Substitutions in a minibinder against a mycobacterial ANTAR domain-containing protein

The target is an ANTAR domain-containing protein from an unclassified Mycobacterium.

Target sequence: MDGDARMLDRAEGVLIALRRCTIEAAFGEIVAASKRHRIPTLRIASALVALVQGAPPDDDATAAARYEWGTLLESLPVSSERVTPS

Starting binder sequence: SISLIELIRRERKNRAILRQVKQNLVKIDKIEDDLDEGDASEKSLDKLNNIKRVLVALRKSASPKLAEIIEAIIEDAEDLEKKVKKAIKKKQ

The two are predicted to dock like this:
């Protein structure tokens, strides 16, 4: 996989860890979210990763990611390295 | 037994298909970026036709779950193709 897919791989890893699912299931979930919100898959994957880090931009991809995964992410522990949301 | 060898071969094939699907998805997203920047052209349509041809071939070989995902991506490529055609027509 060429380097432009790295953010997609990161988003898949987040979902695999949180859902204990297969890589195909994680990939399919991101694609389905992309289709549901009409946001490119790389953009919504990047938004998921940014949301997990606690420093999401204020855009449509972030709103979509919050809709899809906000509840799933609420159970995550908070690290001292985590950026405080603005 | 022959069934274990078959399972290993199917898994390797499925992984190879998944890699190719992701590569084509990245190409689709780049064309969408080009469209958003006003850079969509007849080259964009040529790339989308090739992407669709590759995805259709991959779908035929994919597991049922992956084939369903590939179908969703083909639909996205078709939607993007319509947008690119409109953008090209608007410049003419």
């Amino acid at each position: 996989m060429d380097g432009d897919a790295r953010m997609l791989d990161r988003a898949e890893g987040v979902l695999i860890a949180l859902r204990r699912c297969t890589i195909e299931a994680a990939f399919g979930e991101i694609v389905a979210a992309s289709k549901r919100h009409r946001i490119p898959t790389l953009r919504i994957a990047s938004a998921l990763v940014a949301l997990v880090q606690g420093a999401p931009p204020d855009d449509d991809a972030t709103a979509a990611a919050r809709y899809e995964w906000g509840t799933l992410l609420e159970s995550l522990p908070v690290s001292s390295e985590r950026v405080t949301p603005s | 037994s022959i069934s274990l060898i078959e399972l290993i071969r199917r898994e390797r094939k499925n992984r190879a298909i998944l890699r190719q699907v992701k590569q084509n998805l990245v190409k689709i997203d780049k064309i969408e970026d080009d469209l958003d920047e006003g850079d969509a052209s007849e080259k964009s349509l040529d790339k989308l036709n090739n992407i669709k041809r590759v995805l259709v071939a991959l779908r035929k070989s994919a597991s049922p779950k992956l084939a369903e995902i590939i179908e969703a991506i083909i639909e996205d490529a078709e939607d993007l193709e319509k947008k690119v055609k409109k953008a090209i027509k608007k410049k003419q």

All structures and outcomes described here were computed, and none rests on a binding measurement.

1. The first candidate carried Ile69→Met in helix 3 of the binder, where isoleucine lay against target Phe27, Gly28 and Val31. It was expected to be a weaker binder than the starting design, which remained the baseline. Methionine kept Phe27 and Gly28 but traded Val31 for target Glu24, and binder Asn14 lost its hydrogen bond to Glu24. A compact, branched side chain may fit this patch better than a long, flexible one.

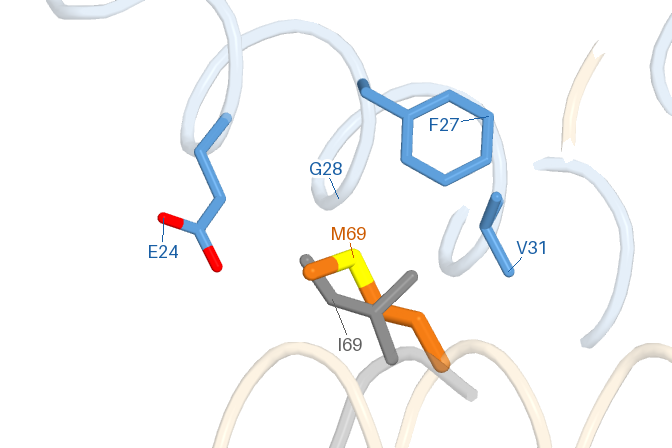
Ile69→Met with target Glu24, Phe27, Gly28 and Val31; in all close-ups, the old side chain is gray, the new one orange and target residues blue. Throughout, dashed lines are the polar contacts of just the one model drawn; the text follows the consensus of the predictions, so the two can differ.

2. Ile73→Val shortened a helix 3 residue that touched target Phe27 and Val31. Predicted binding was about the same, and the baseline was kept. Valine reached only Val31, while binder Ile69 lost its own contact with that residue. These contacts apparently mattered little.

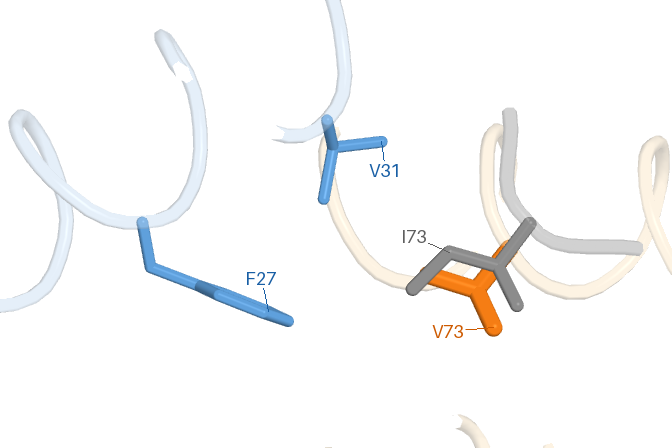
Ile73→Val with target Phe27 and Val31.

3. Lys22→Arg altered a helix 1 residue that rested on target Leu8 and Phe27 and formed salt bridges with Asp9 and Glu12. A weaker binder was expected, so the substitution was dropped. Arginine retained all the same partners, and the contacts therefore did not explain the result.

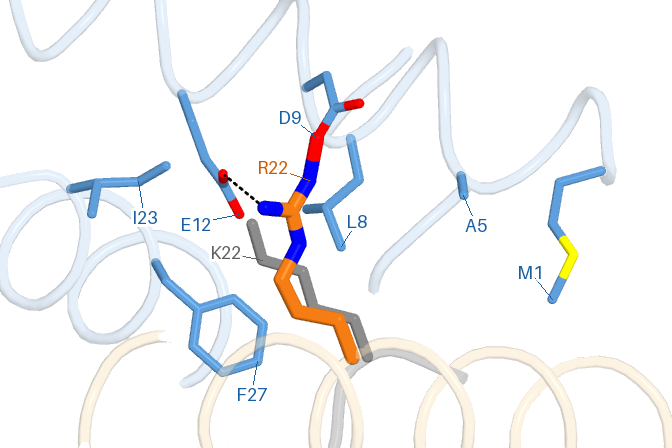
Lys22→Arg with target residues including Leu8, Asp9, Glu12 and Phe27.

4. Asp79→Asn removed a negative charge from a helix 3 position with no stable target contact. The candidate was expected to bind about as well as the baseline and was not adopted. Asparagine also found no lasting partner, although binder Ala72 settled against target Lys35. The charge at position 79 seemed unimportant.

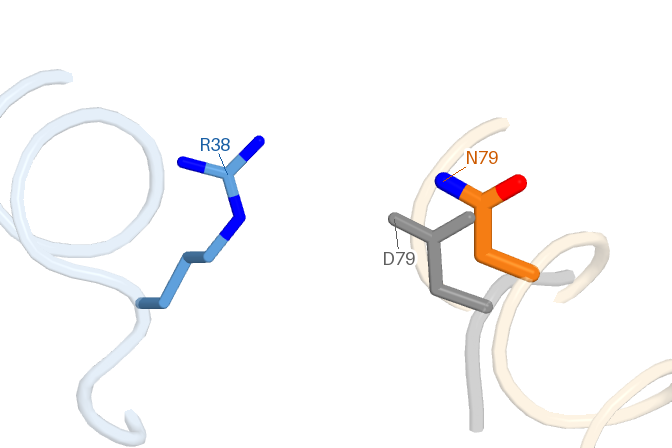
Asp79→Asn with target Arg38.

5. Ile73→Leu moved the branch point of the binder side chain that met target Phe27 and Val31. Expected binding was essentially unchanged, and isoleucine stayed. Leucine touched only Val31, and the hydrogen bond from binder Asn14 to target Glu24 disappeared. As with valine, an aliphatic group against Val31 appeared sufficient here.

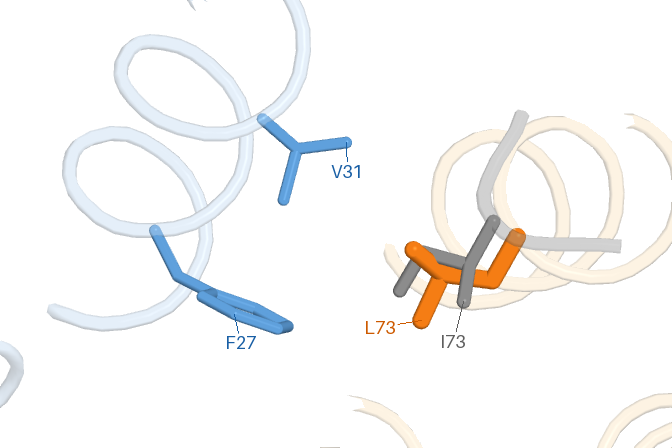
Ile73→Leu with target Phe27 and Val31.

6. In helix 1, Asp29→Leu replaced a residue that lay against target Leu42 and hydrogen-bonded to its backbone. This candidate was expected to be a weaker binder and was discarded. Leucine contacted target Pro40 and Leu42 but could not form the hydrogen bond. Elsewhere, binder Ala72 gained contact with target Lys35, and binder Val26 lost target Ala5. The added nonpolar contact probably did not compensate for leaving a backbone group without its partner.

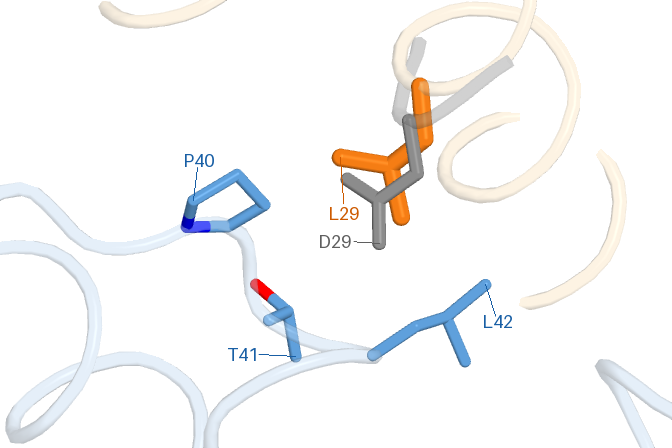
Asp29→Leu with target Pro40, Thr41 and Leu42.

7. Ala72→Pro changed a helix 3 residue that only grazed target Val31 and Lys35. No appreciable change in binding was predicted, and the baseline stood. Proline remained just as peripheral. It often distorts helices, but any such cost was not evident in this prediction.

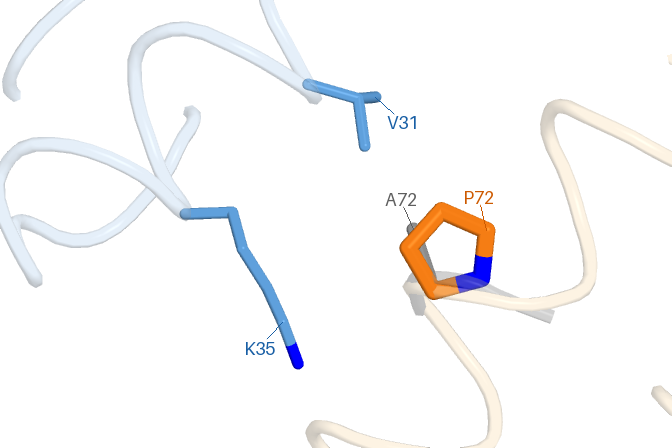
Ala72→Pro with target Val31 and Lys35.

8. Leu18→Arg introduced a positive charge in helix 1, where leucine rested against target Phe27. The candidate was expected to be a stronger binder and became the baseline. Arginine preserved the Phe27 contact and added a salt bridge to target Glu24, while binder Ile73 lost touch with Phe27. The gain probably arose because the long side chain could cover the aromatic ring and still deliver its charge to the neighboring acid.

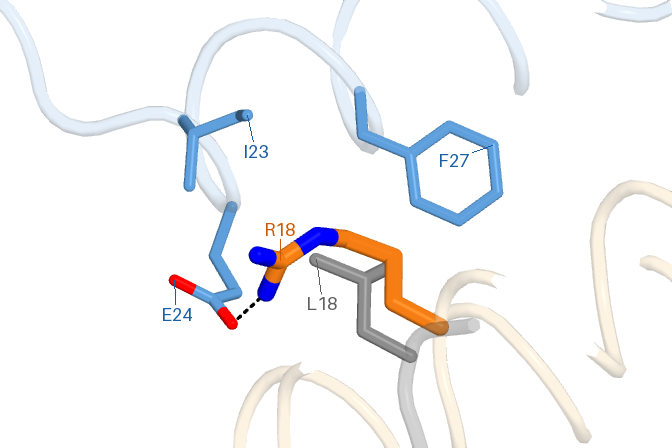
Leu18→Arg with target Ile23, Glu24 and Phe27.

9. Leu25→Gln put a polar amide in place of a helix 1 side chain that touched target Phe27 and Thr41. The expectation was a weaker binder than the Arg18 baseline, and leucine was retained. Glutamine kept only Thr41. New contacts from binder Asp29 to target Pro40 and from binder Ile69 to target Glu24 did not offset the change, suggesting that Phe27 needed a hydrophobic neighbor here.

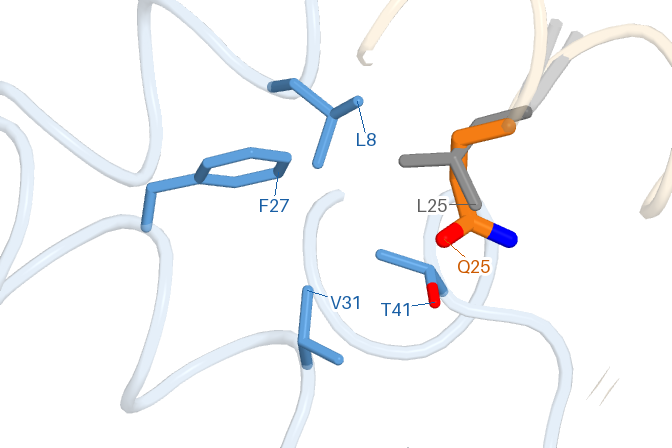
Leu25→Gln with target Leu8, Phe27, Val31 and Thr41.

10. Ile73→Phe enlarged a binder residue that now touched only target Val31. This substitution was expected to give a weaker binder and was rejected. The ring reached target Phe27, Val31 and Thr41, but helix 1 lost contacts: Asn14 with target Glu24, Arg18 with Phe27, and Glu32 with Pro40. Since valine and leucine had been tolerated, the bulkier ring may have crowded the interface and loosened the fit of that helix.

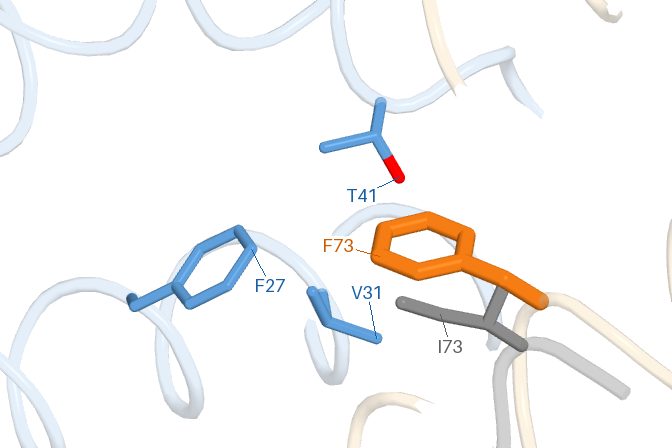
Ile73→Phe with target Phe27, Val31 and Thr41.

11. Arg18→Lys conserved the charge of the binder residue that touched target Phe27 and paired with Glu24. The lysine candidate was expected to be the weaker binder, so arginine stayed. Lysine still met Phe27, but its salt bridge went to target Glu12, which binder Lys22 already engaged. Positive charge alone was apparently insufficient; the reach and broad guanidinium group of arginine may have suited Glu24 better.

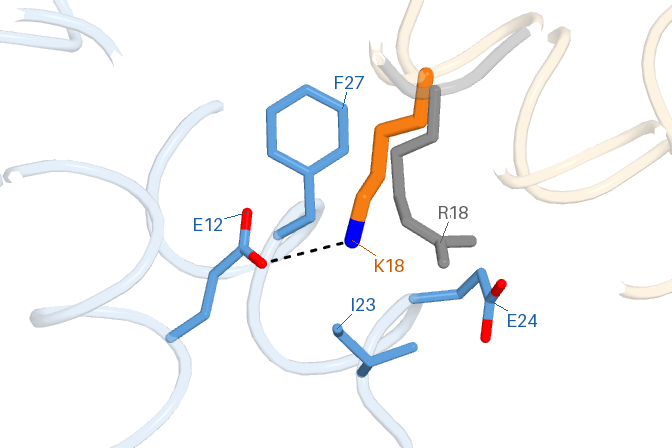
Arg18→Lys with target Glu12, Ile23, Glu24 and Phe27.

12. Lys22→Asn placed a short, neutral side chain where the binder's lysine spanned target Leu8, Phe27, Asp9 and Glu12. A far weaker binder was expected, and the baseline was kept. The binder shifted on the target, bringing asparagine against Thr41 and Leu42. Binder Arg15 and Arg18 took up salt bridges with Asp9 and Glu12, respectively. Binder Leu25 moved from Phe27 and Thr41 to target Val31, and binder Asn14 lost its bond to target Glu24. Asparagine was probably too short to span the original site and hold the binder in register.

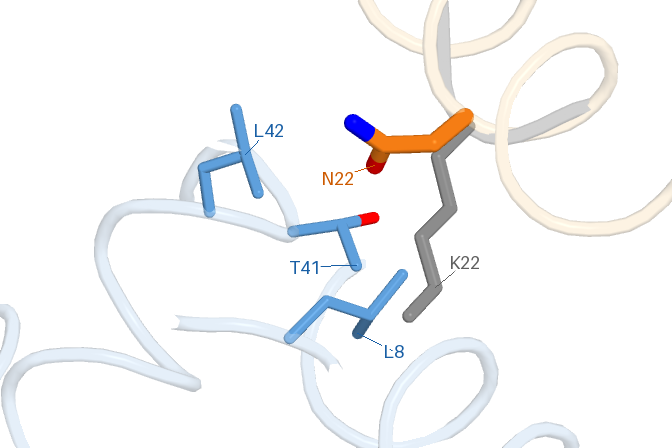
Lys22→Asn with target Leu8, Thr41 and Leu42, the old binder superimposed on the new pose.

13. Asn14→Ile replaced the helix 1 amide that hydrogen-bonded to target Glu24. The resulting candidate was expected to be a weaker binder and was set aside. Isoleucine hardly reached Glu24, and binder Val26 lost contact with target Asp4. A nonpolar group probably suited this acidic neighborhood poorly, although the hydrogen bond had vanished without a clear penalty in candidate 5.

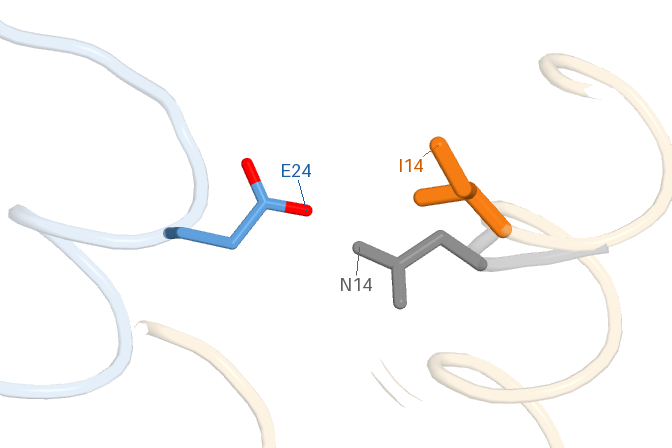
Asn14→Ile with target Glu24.

14. Asp76→Ile replaced the helix 3 carboxylate that formed a salt bridge with target Lys35. A stronger binder was expected, and this candidate, which also carried Arg18, became the baseline. Isoleucine lay against Lys35, and binder Glu75 gained close contact with the same lysine. Exposed salt bridges often contribute little because water competes for both charges, so covering the lysine's hydrocarbon stem may have been worth more.

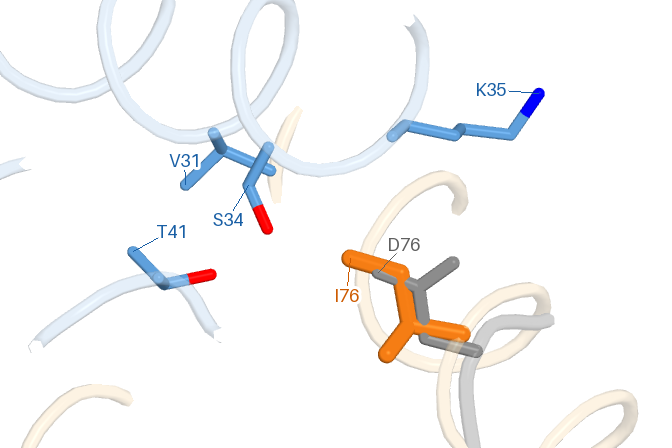
Asp76→Ile with target Val31, Ser34, Lys35 and Thr41.

15. Lys22→Leu made position 22 of the binder purely hydrophobic, where lysine touched target Leu8 and Phe27 and paired with Asp9 and Glu12. Against the Arg18/Ile76 baseline, it was expected to be a weaker binder and was not kept. Leucine lost all these partners and met only target Ala5. Binder Arg18 also left Phe27, and binder Lys83 approached the similarly charged target Arg38. The lack of a polar tip for the acidic patch was a likely cause.

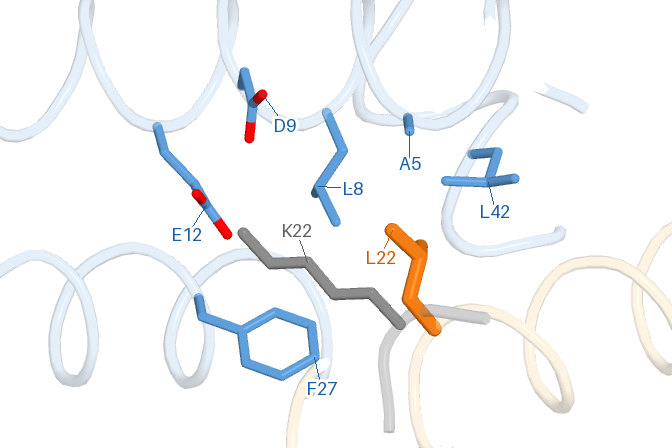
Lys22→Leu with target Ala5, Leu8, Asp9, Glu12, Phe27 and Leu42.

16. Lys22→His set an imidazole ring in place of the binder lysine's contacts with target Leu8, Phe27, Asp9 and Glu12. Binding was expected to be comparable, and lysine was retained. Histidine touched Leu8 and Phe27 and hydrogen-bonded to Glu12, while binder Arg19 took over the salt bridge to Asp9. Binder Arg18 and Val26 also gained target Ile23 and Leu42, respectively. Nonpolar contact combined with a polar bond could apparently stand in for lysine, though the arginine result suggested that exact shape mattered too.

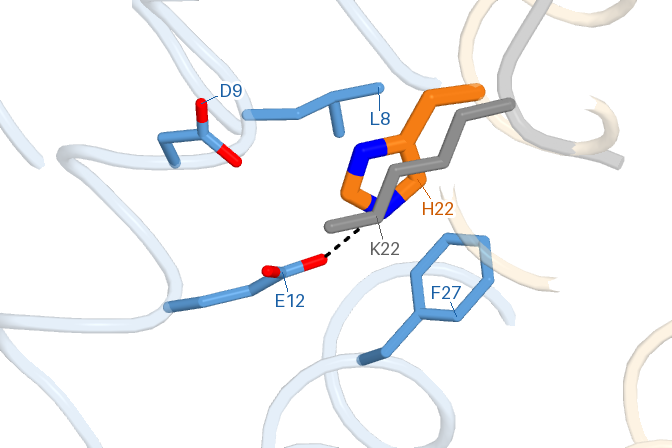
Lys22→His with target Leu8, Asp9, Glu12 and Phe27.

17. Ile73→Val was tested in the Arg18/Ile76 baseline, where binder Ile73 touched only target Val31. The candidate was expected to be neither a stronger nor a weaker binder, and it was not carried forward. Valine kept Val31, and binder Val26 gained contact with target Leu42. Once again, the extra carbon of isoleucine seemed dispensable.

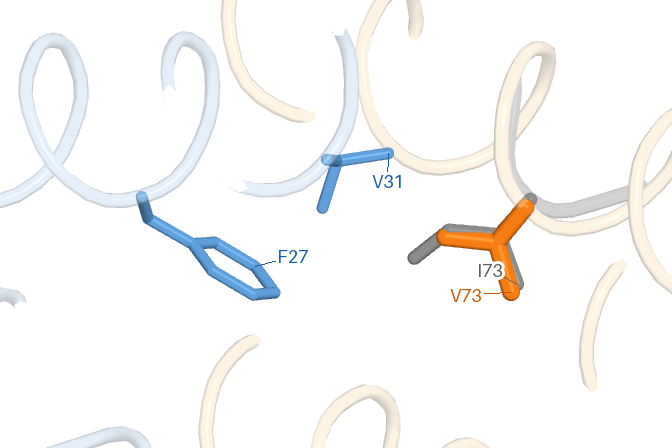
Ile73→Val with target Phe27 and Val31.

The best design overall was candidate 14, carrying Leu18→Arg/Asp76→Ile. It was expected to be a far stronger binder than the starting design, and its interface was predicted with confidence.

Final binder sequence: SISLIELIRRERKNRAIRRQVKQNLVKIDKIEDDLDEGDASEKSLDKLNNIKRVLVALRKSASPKLAEIIEAIIEIAEDLEKKVKKAIKKKQ

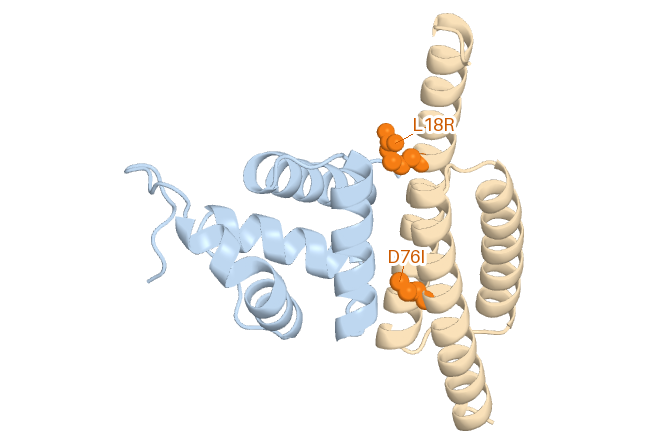
The final complex, with the target in pale blue, the binder in pale orange and the side chains introduced by Leu18→Arg/Asp76→Ile as orange spheres.

The predictions favored a binder that surrounded target Phe27 with nonpolar surface and met the nearby acids with well-placed polar groups. In the final model, binder Arg18, Val21, Lys22, Leu25, Leu66 and Ile69 all touched that ring. Leucine was preferred to glutamine at position 25, and isoleucine to methionine at 69. Position 18 favored arginine, which also reached target Glu24, and position 14 favored a hydrogen-bonding side chain toward the same acid. Position 22 was best served by lysine or histidine, both of which combined contact with target Leu8 and Phe27 with a bond to Glu12.

Toward the other end of the interface, the predictions favored aspartate at binder position 29, bonded to the backbone of target Thr41 and Leu42, and hydrophobic isoleucine at 76, beside target Lys35. Binder Glu75 supplied a salt bridge to Lys35, and Asp33 and Asp36 paired with target Arg43, but these positions were not varied. Position 73 accepted valine, leucine or isoleucine against target Val31, and the substitutions at 72 and 79 made little difference.

The predictions argued against a bulky aromatic ring at binder position 73, hydrophobic replacements at 14 and 29, and arginine, leucine or especially asparagine at 22. They also cautioned against treating lysine and arginine as interchangeable, since the exchange lowered expected binding at both 18 and 22.